Client: The target is glyoxalase: MAIQRMDNVGIVVEDLDAAIAFFVELGMELEGRAEIQGPVADQCTGLDGVRCDIAMLHTPDGHSRLELAKYHSPAAVSVGQRNRPHNILGTHRVMFAVDDIEDTVARLRPHGAVLVGDIARYEDSYLLCYLRGPEGIIVGLAEQLR

The starting minibinder is: NKYRALTRRLMVKYVPAILKRLNAKGFSVDEAYAVKKAAIKAFRVLEEQGTKEAAERAIEIAKKLLEMIEGGASFEEVYEAAMRYYEEVQ

Structure prediction before any mutation:
């Protein structure tokens, strides 16, 4: 049996509205929001007394989804993730194909995006970069040249 | 706003299609990129307007550019058309 799809990528954030605004500006569409609590949430997470708000977003083609979560209980834990280098074991990145990488970087800056390095060119094929987005998660951008 | 989202979906469809057709017609990387960027300028203005009419205009522009490219228009002709569309929608 094969998996059917990668259903979503989950990101825990401190400021849910700011994170939604970031990914909407990137070009995702908000599907909806929900409050999550109760014994199923506790059982799945291994935490006691979970209360969180989630937001589901998808790319315009409908094939990729994010689940953003803000924990009210237990309180979210910060471990200095915002500035961790790319090569720490277990580091996660989320890569998006975009139509205009420079415009995307510029539009995301007011939402807190910080370039990790530079926008780089791979031959005549792609422009590429990495940003730090909500909670320092590494967001990759790629623009096709051809 | 449902029309901003619609225009973004149209860009997801048409910007790659325009780029693919430019490459197939033998435009250089720099030429294809310049046409793409000019078209995106027009589409971004229409997206920000967020109206049904803007979304319809985006479709029209995309189809016109594709028709020109398929019909063998030169780089100068396609680029000037894309920049004219950008000026018209502002």
């Amino acid at each position: 049996m094969a998996i059917q799809r990668m259903d979503n990528v989950g990101i825990v954030v401190e400021d849910l509205d700011a994170a939604i605004a970031f990914f909407v500006e990137l070009g995702m569409e908000l599907e909806g929001r929900a409050e999550i609590q109760g014994p199923v949430a506790d059982q799945c997470t291994g935490l006691d007394g979970v209360r969180c708000d989630i937001a589901m977003l998808h790319t315009p083609d409908g094939h990729s989804r994010l689940e953003l979560a803000k924990y009210h209980s237990p309180a979210a834990v910060s471990v200095g993730q915002r500035n961790r280098p790319h090569n720490i074991l277990g580091t996660h990145r989320v890569m998006f194909a975009v139509d205009d990488i420079e415009d995307t970087v510029a539009r995301l800056r007011p939402h807190g995006a910080v370039l990790v390095g530079d926008i780089a060119r791979y031959e005549d094929s792609y422009l590429l970069c990495y940003l730090r987005g909500p909670e320092g998660i590494i967001v990759g951008l790629a623009e096709q040249l051809r | 706003n449902k029309y901003r989202a619609l225009t973004r979906r149209l860009m997801v469809k048409y910007v790659p299609a325009i780029l693919k057709r430019l490459n197939a017609k033998g435009f250089s990387v720099d030429e294809a990129y310049a046409v793409k960027k000019a078209a995106i300028k027009a589409f971004r203005v229409l997206e920000e307007q967020g109206t049904k009419e803007a979304a319809e205009r985006a479709i029209e522009i995309a189809k016109k550019l594709l028709e020109m490219i398929e019909g063998g228009a030169s780089f100068e002709e396609v680029y000037e058309a894309a920049m004219r569309y950008y000026e018209e929608v502002q």

Consultant: All the structures and binding effects here come from computation rather than measurement.

Client: What does Glu48Arg do, in the binder's second helix?

Consultant: It scores about level with the starting design, which remains the current lead. Glu48 forms a salt bridge with the target's Arg107, while Arg48 finds no lasting partner, so that bridge seems dispensable.

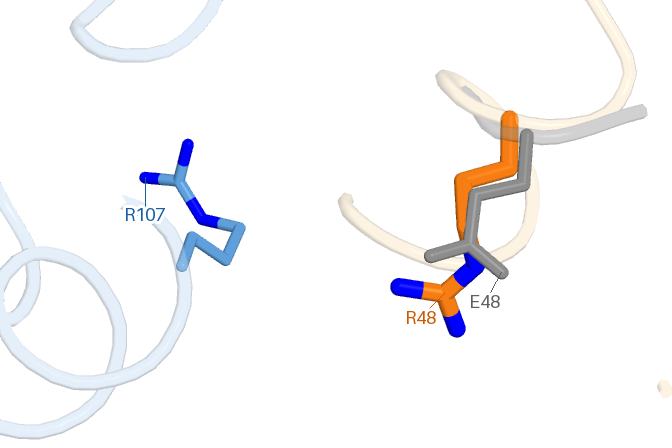
Glu48Arg beside target Arg107, with the old side chain gray, the new one orange and the target blue. Only one of the repeated predictions is pictured each time, with dashes for its possible hydrogen bonds; the discussion ignores those that don't recur across predictions.

Client: And Leu19Glu, in the first helix?

Consultant: That mutant scores far below the current lead. Leu19 rests against the target's Gln144, Leu145 and Arg146, and with glutamate the binder cannot be placed reliably. A charged group is probably a poor replacement for this nonpolar packing.

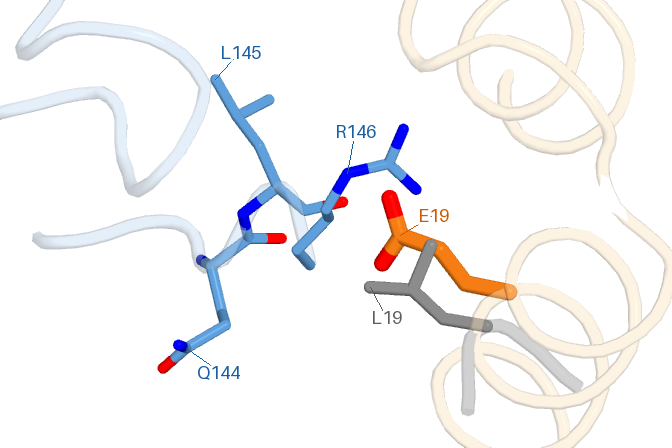
Leu19Glu with target Gln144, Leu145 and Arg146.

Client: How about Asn23Leu+Ala34Pro, in the first and second helices?

Consultant: The score is essentially unchanged, and neither substitution is kept. Leu23 lies against the target's Arg146 as asparagine does, and binder position 34 makes no stable contact either way. Salt bridges appear from binder Asp30 and Lys37 to target Arg121 and Glu102, respectively, without a net benefit.

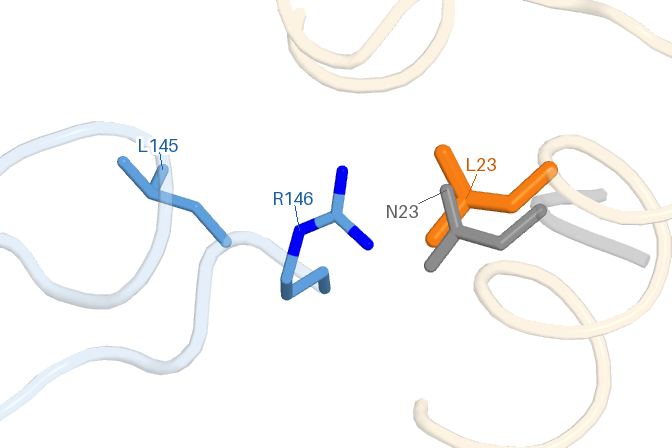
Asn23Leu with target Leu145 and Arg146.

Client: What about Val29Trp+Lys36His, both in the second helix?

Consultant: It is far inferior by the score, with no dependable predicted complex. In the current lead, Val29 touches the target's Asp124 and Arg146, while Lys36 pairs with target Glu143 and hydrogen-bonds to the backbone of Asp99 and Gln144. Tryptophan may be too bulky, or histidine too short and weakly charged; their effects cannot be separated.

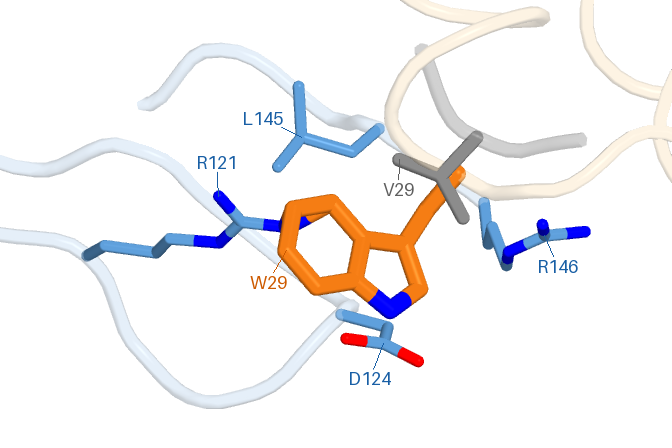
Val29Trp with target Arg121, Asp124, Leu145 and Arg146.

Client: And Arg8Glu+Val29Glu?

Consultant: This pair scores far below the current lead, and where it would sit is uncertain. It replaces both the valine that packs near target Asp124 and a first-helix arginine that hydrogen-bonds to the backbone of target Val24. Two added negative charges may suit this largely acidic site poorly.

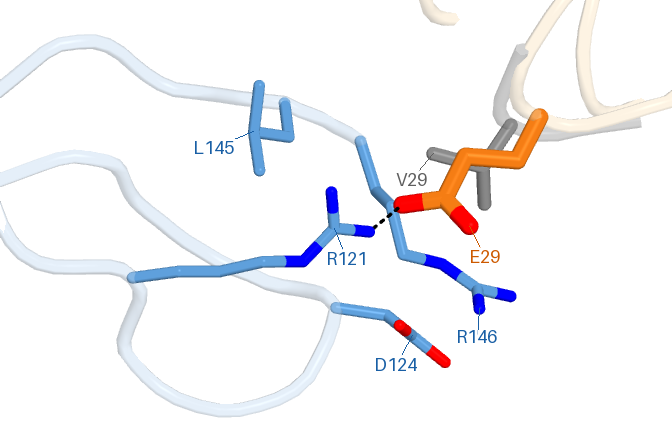
Val29Glu with target Arg121, Asp124, Leu145 and Arg146.

Client: What happens with Ser28Pro+Lys36Arg?

Consultant: It roughly ties the current lead and is not adopted. Binder position 28, in a loop, only grazes the target's Arg146 with either residue. Arg36 preserves the salt bridge to target Glu143 and both backbone hydrogen bonds, suggesting that either long, positive side chain can serve.

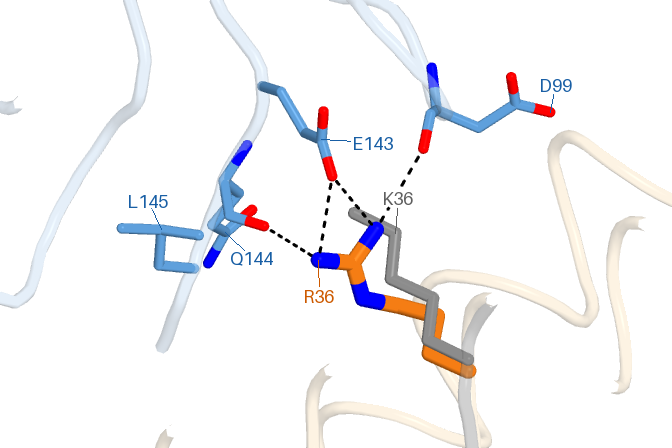
Lys36Arg with target Asp99, Glu143, Gln144 and Leu145.

Client: How does Tyr33Arg+Gly50Ala fare, in the second helix and a loop?

Consultant: It scores far above the starting design and becomes the current lead. Tyr33 lies against the target's Leu127, Glu143 and Leu145. Arg33 keeps the Leu127 contact and forms salt bridges with target Glu102 and Glu143, while the binder's Lys37 moves its salt bridge from Asp100 to Glu102. Binder position 50 has no settled contact before or after, so charge pairing by arginine is the likelier cause, though the substitutions arrive together.

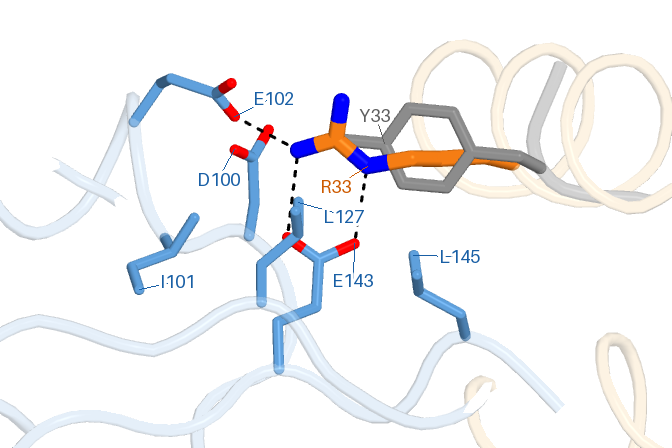
Tyr33Arg with target Glu102, Leu127, Glu143 and Leu145.

Client: What does Leu19Phe+Arg44Tyr do?

Consultant: By the score, it is far inferior to the current lead. Of leucine's target partners, Phe19 retains only Leu145. In the second helix, Tyr44 leans on target Asp103 and Arg107 but gives up arginine's salt bridges to Asp99 and Asp103. The binder's Lys36 also loses its bond to the Gln144 backbone. Any of these losses could contribute.

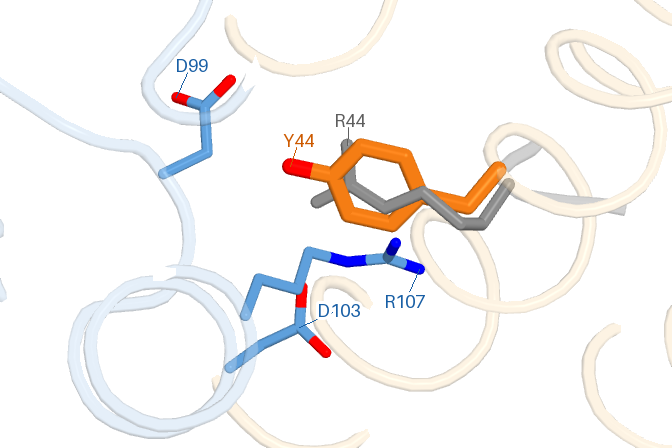
Arg44Tyr with target Asp99, Asp103 and Arg107.

Client: And Arg8Lys+Leu19Ala?

Consultant: That scores below the current lead. Lys8 merely brushes the target's Val24, Gly27 and Met28, without arginine's backbone hydrogen bond. Ala19 seems too small to reach the target residues that leucine covers, and the binder's Asn23 lets go of Arg146.

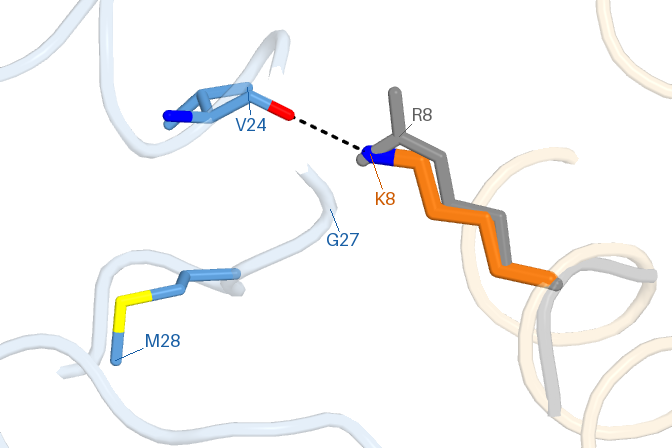
Arg8Lys with target Val24, Gly27 and Met28.

Client: What about Arg33Glu?

Consultant: The mutant scores far below the current lead. The salt bridges to target Glu102 and Glu143 vanish along with the Leu127 packing, and Glu33 puts a negative charge near Glu143. As a lone substitution, it shows that this position matters in the predictions, probably through charge complementarity.

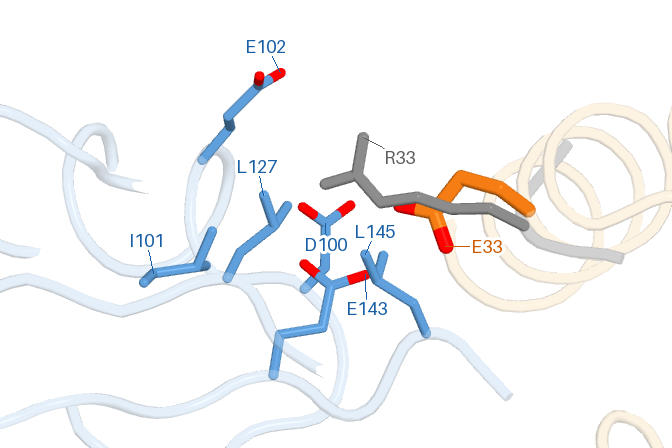
Arg33Glu with target Glu102, Leu127 and Glu143.

Client: How does Lys36Tyr compare?

Consultant: It is inferior by the score. Tyr36 touches and hydrogen-bonds to the target's Glu143 and keeps the bond to the Gln144 backbone, but the salt bridge and the Asp99 backbone bond are gone. A neutral hydroxyl apparently replaces only part of what lysine's charged tip provides.

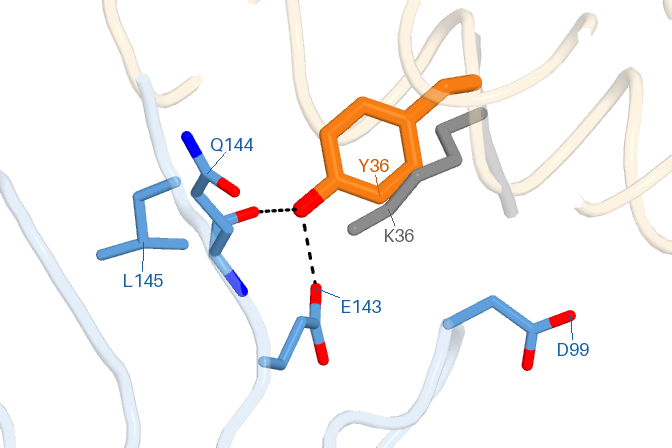
Lys36Tyr with target Asp99, Glu143 and Gln144.

Client: And Arg33Lys?

Consultant: Lysine scores below arginine here. It still pairs with the target's Glu143 but loses Glu102 and Leu127, and the binder's Asn23 drops its hydrogen bond to Arg146. Positive charge alone seems insufficient: arginine's longer reach and broad guanidinium group may be what allow it to span both glutamates.

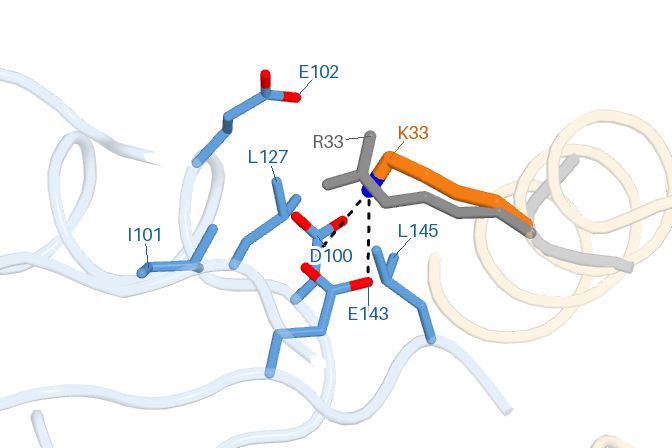
Arg33Lys with target Glu102, Leu127 and Glu143.

Client: What comes of Val29Leu+Lys36Asn?

Consultant: The score puts it below the current lead. Leu29 stays against target Asp124 and Arg146 but loses Leu145, which valine touches in this lead. Asn36, short and neutral, holds none of lysine's contacts. Farther away, binder Arg8 and Arg9 lose their bonds to target Val24 and Glu29, so the binder may sit differently overall.

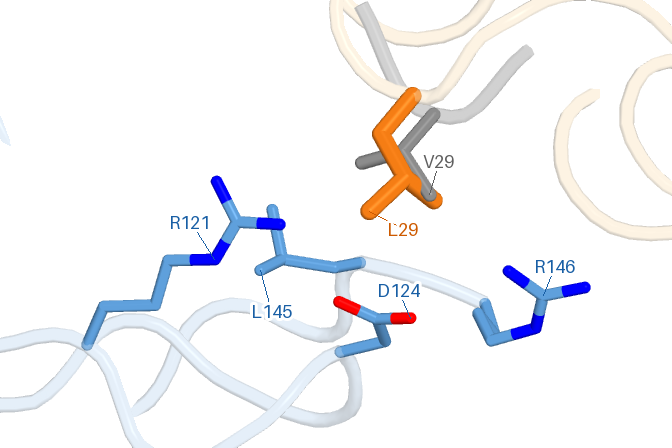
Val29Leu with target Asp124, Leu145 and Arg146.

Client: What does Glu48Arg do on the current lead?

Consultant: Here it is superior by the score and is carried forward. Glu48 has no persistent target contact in this background, and Arg48 sits near the target's Arg107, a like charge. The binder's Lys37 regains its salt bridge to Asp100, but that also happens in lower-scoring mutants, so the contacts do not really explain the gain.

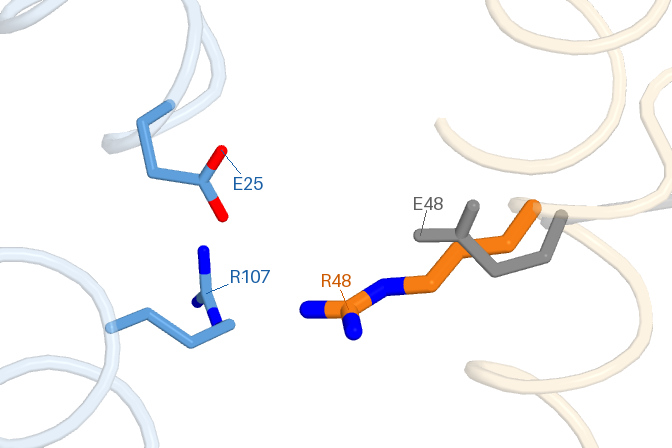
Glu48Arg with target Glu25 and Arg107.

Client: How about Ile40His+Arg44Gln, both in the second helix?

Consultant: It scores far below the current lead. Ile40 rests on the target's Asp99; His40 keeps that contact, adds a hydrogen bond to it and touches Asp100. Gln44 offers just a hydrogen bond to target Asp103 in place of salt bridges to Asp99 and Asp103, and binder Lys37 loses its bridge to Asp100. The new hydrogen bonds seem not to repay the lost charge pairs.

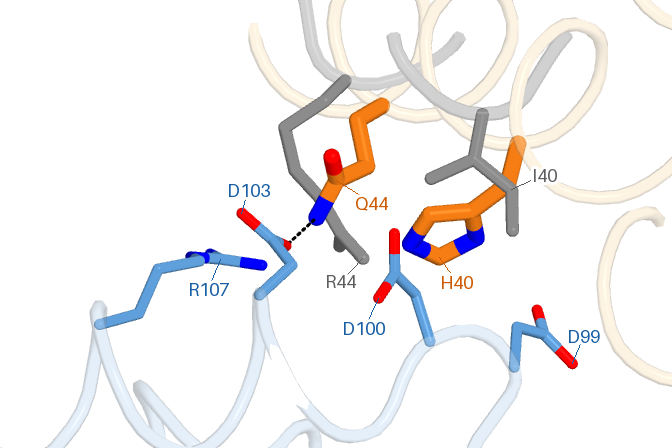
Ile40His+Arg44Gln with target Asp99, Asp100, Asp103 and Arg107.

Client: And Arg9Tyr+Val29Asp?

Consultant: This mutant is far inferior by the score. In the first helix, Arg9 pairs with the target's Glu29 and lies against Pro60, whereas Tyr9 only skims Pro60 and Asp61. Asp29 gains salt bridges to target Arg121 and Arg146 but comes close to the negative Asp124. That repulsion or the loss of Arg9 may outweigh the new bridges.

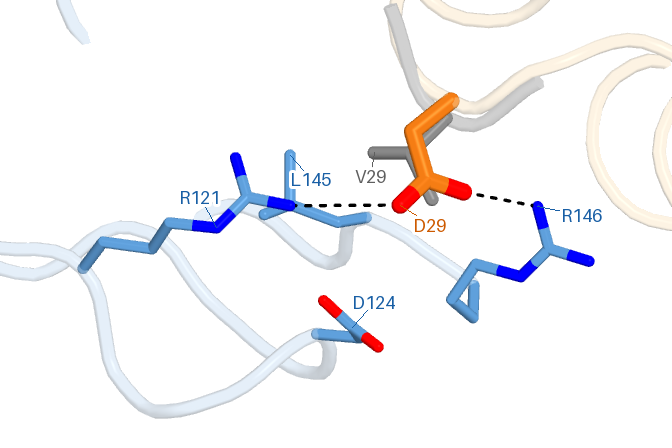
Val29Asp with target Arg121, Asp124 and Arg146.

Client: What about Arg44Phe?

Consultant: It lands far below the current lead in score. Phe44 still lies against the target's Arg107 but cannot form salt bridges with Asp99 and Asp103, and the bridge from binder Lys37 to Asp100 goes too. This isolates position 44 and suggests, consistent with the tyrosine and glutamine mutants, that pairing with those aspartates is its main job.

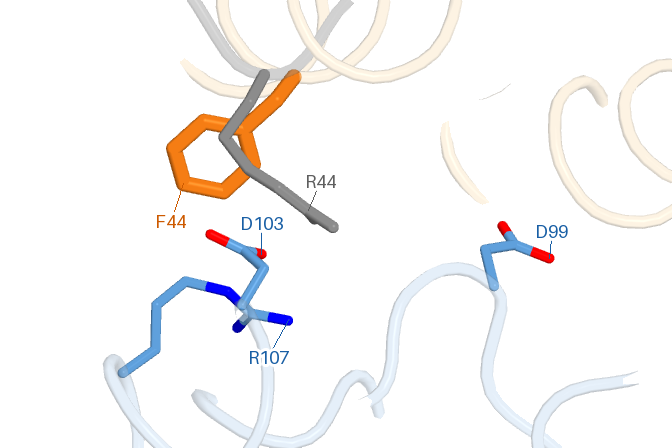
Arg44Phe with target Asp99, Asp103 and Arg107.

Client: How does Leu19Trp+Val29Lys do?

Consultant: By the score, it is far inferior. Trp19 contacts target Leu145 and Arg146 and bonds to the latter's backbone, but leaves Gln144. Lys29 trades valine's packing for a hydrogen bond to the Leu145 backbone. Binder Lys36 loses its Gln144 bond, as in the Phe19 mutant, hinting that a large ring at position 19 disturbs the neighbouring fit.

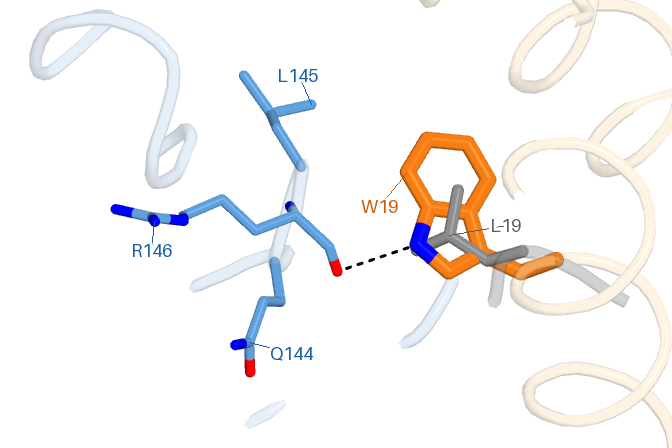
Leu19Trp with target Gln144, Leu145 and Arg146.

Client: And Ala5Glu+Ala58Leu, in the first and third helices?

Consultant: The pair scores above the current lead and replaces it. Glu5 touches the target's Glu29 as alanine does, now bringing like charges together, and binder position 58 has no regular target contact with either residue. The contacts do not account for the improvement, and neither substitution can be credited alone.

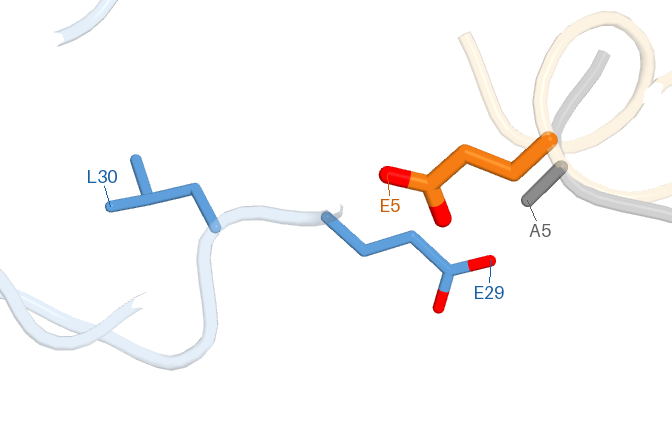
Ala5Glu with target Glu29 and Leu30.

Client: Which design is best overall?

Consultant: The one carrying Ala5Glu+Tyr33Arg+Glu48Arg+Gly50Ala+Ala58Leu. It scores far above the starting design, and its interface is predicted with confidence.

Its sequence is: NKYRELTRRLMVKYVPAILKRLNAKGFSVDEARAVKKAAIKAFRVLERQATKEAAERLIEIAKKLLEMIEGGASFEEVYEAAMRYYEEVQ

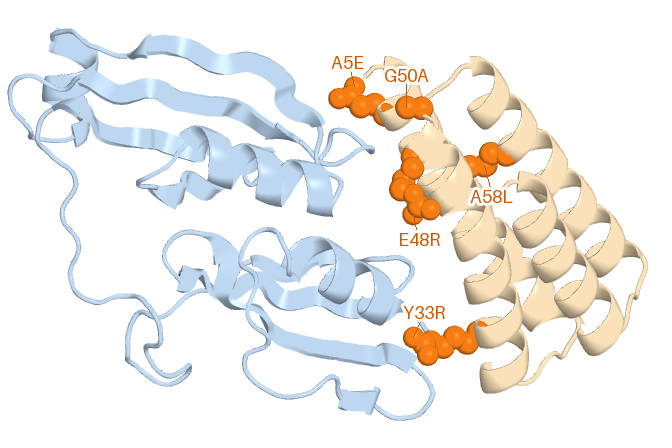
The final complex, with the target pale blue, the binder pale orange and the side chains that differ from the start as orange spheres.

Client: So what does this target want from a binder?

Consultant: The predictions favor long, positive side chains along the second helix, facing the target's acidic patch. At binder position 33 they prefer arginine, which joins target Glu102 and Glu143 while lying against Leu127. Position 36 takes lysine or arginine to engage target Glu143 and the backbone of Asp99 and Gln144. Position 44 does best with arginine, paired with target Asp99 and Asp103. Binder Lys37 and Ile40 add contacts between these anchors.

Beside that patch, they favor moderately sized nonpolar residues, Leu19 and Val29, against the target's Leu145 and Arg146. Binder Arg8 and Arg9 also appear worth keeping for their bonds to target Val24 and Glu29, although the evidence for binder positions 8, 9 and 29 comes only from paired substitutions.

They disfavor glutamate at binder positions 19 and 33 and neutral replacements at 36 and 44, and probably also much smaller or larger residues at 19 and bulky or charged ones at 29. Extra hydrogen bonds or salt bridges are no assurance of stronger predicted binding, especially when they cost an existing charge pair or close nonpolar packing.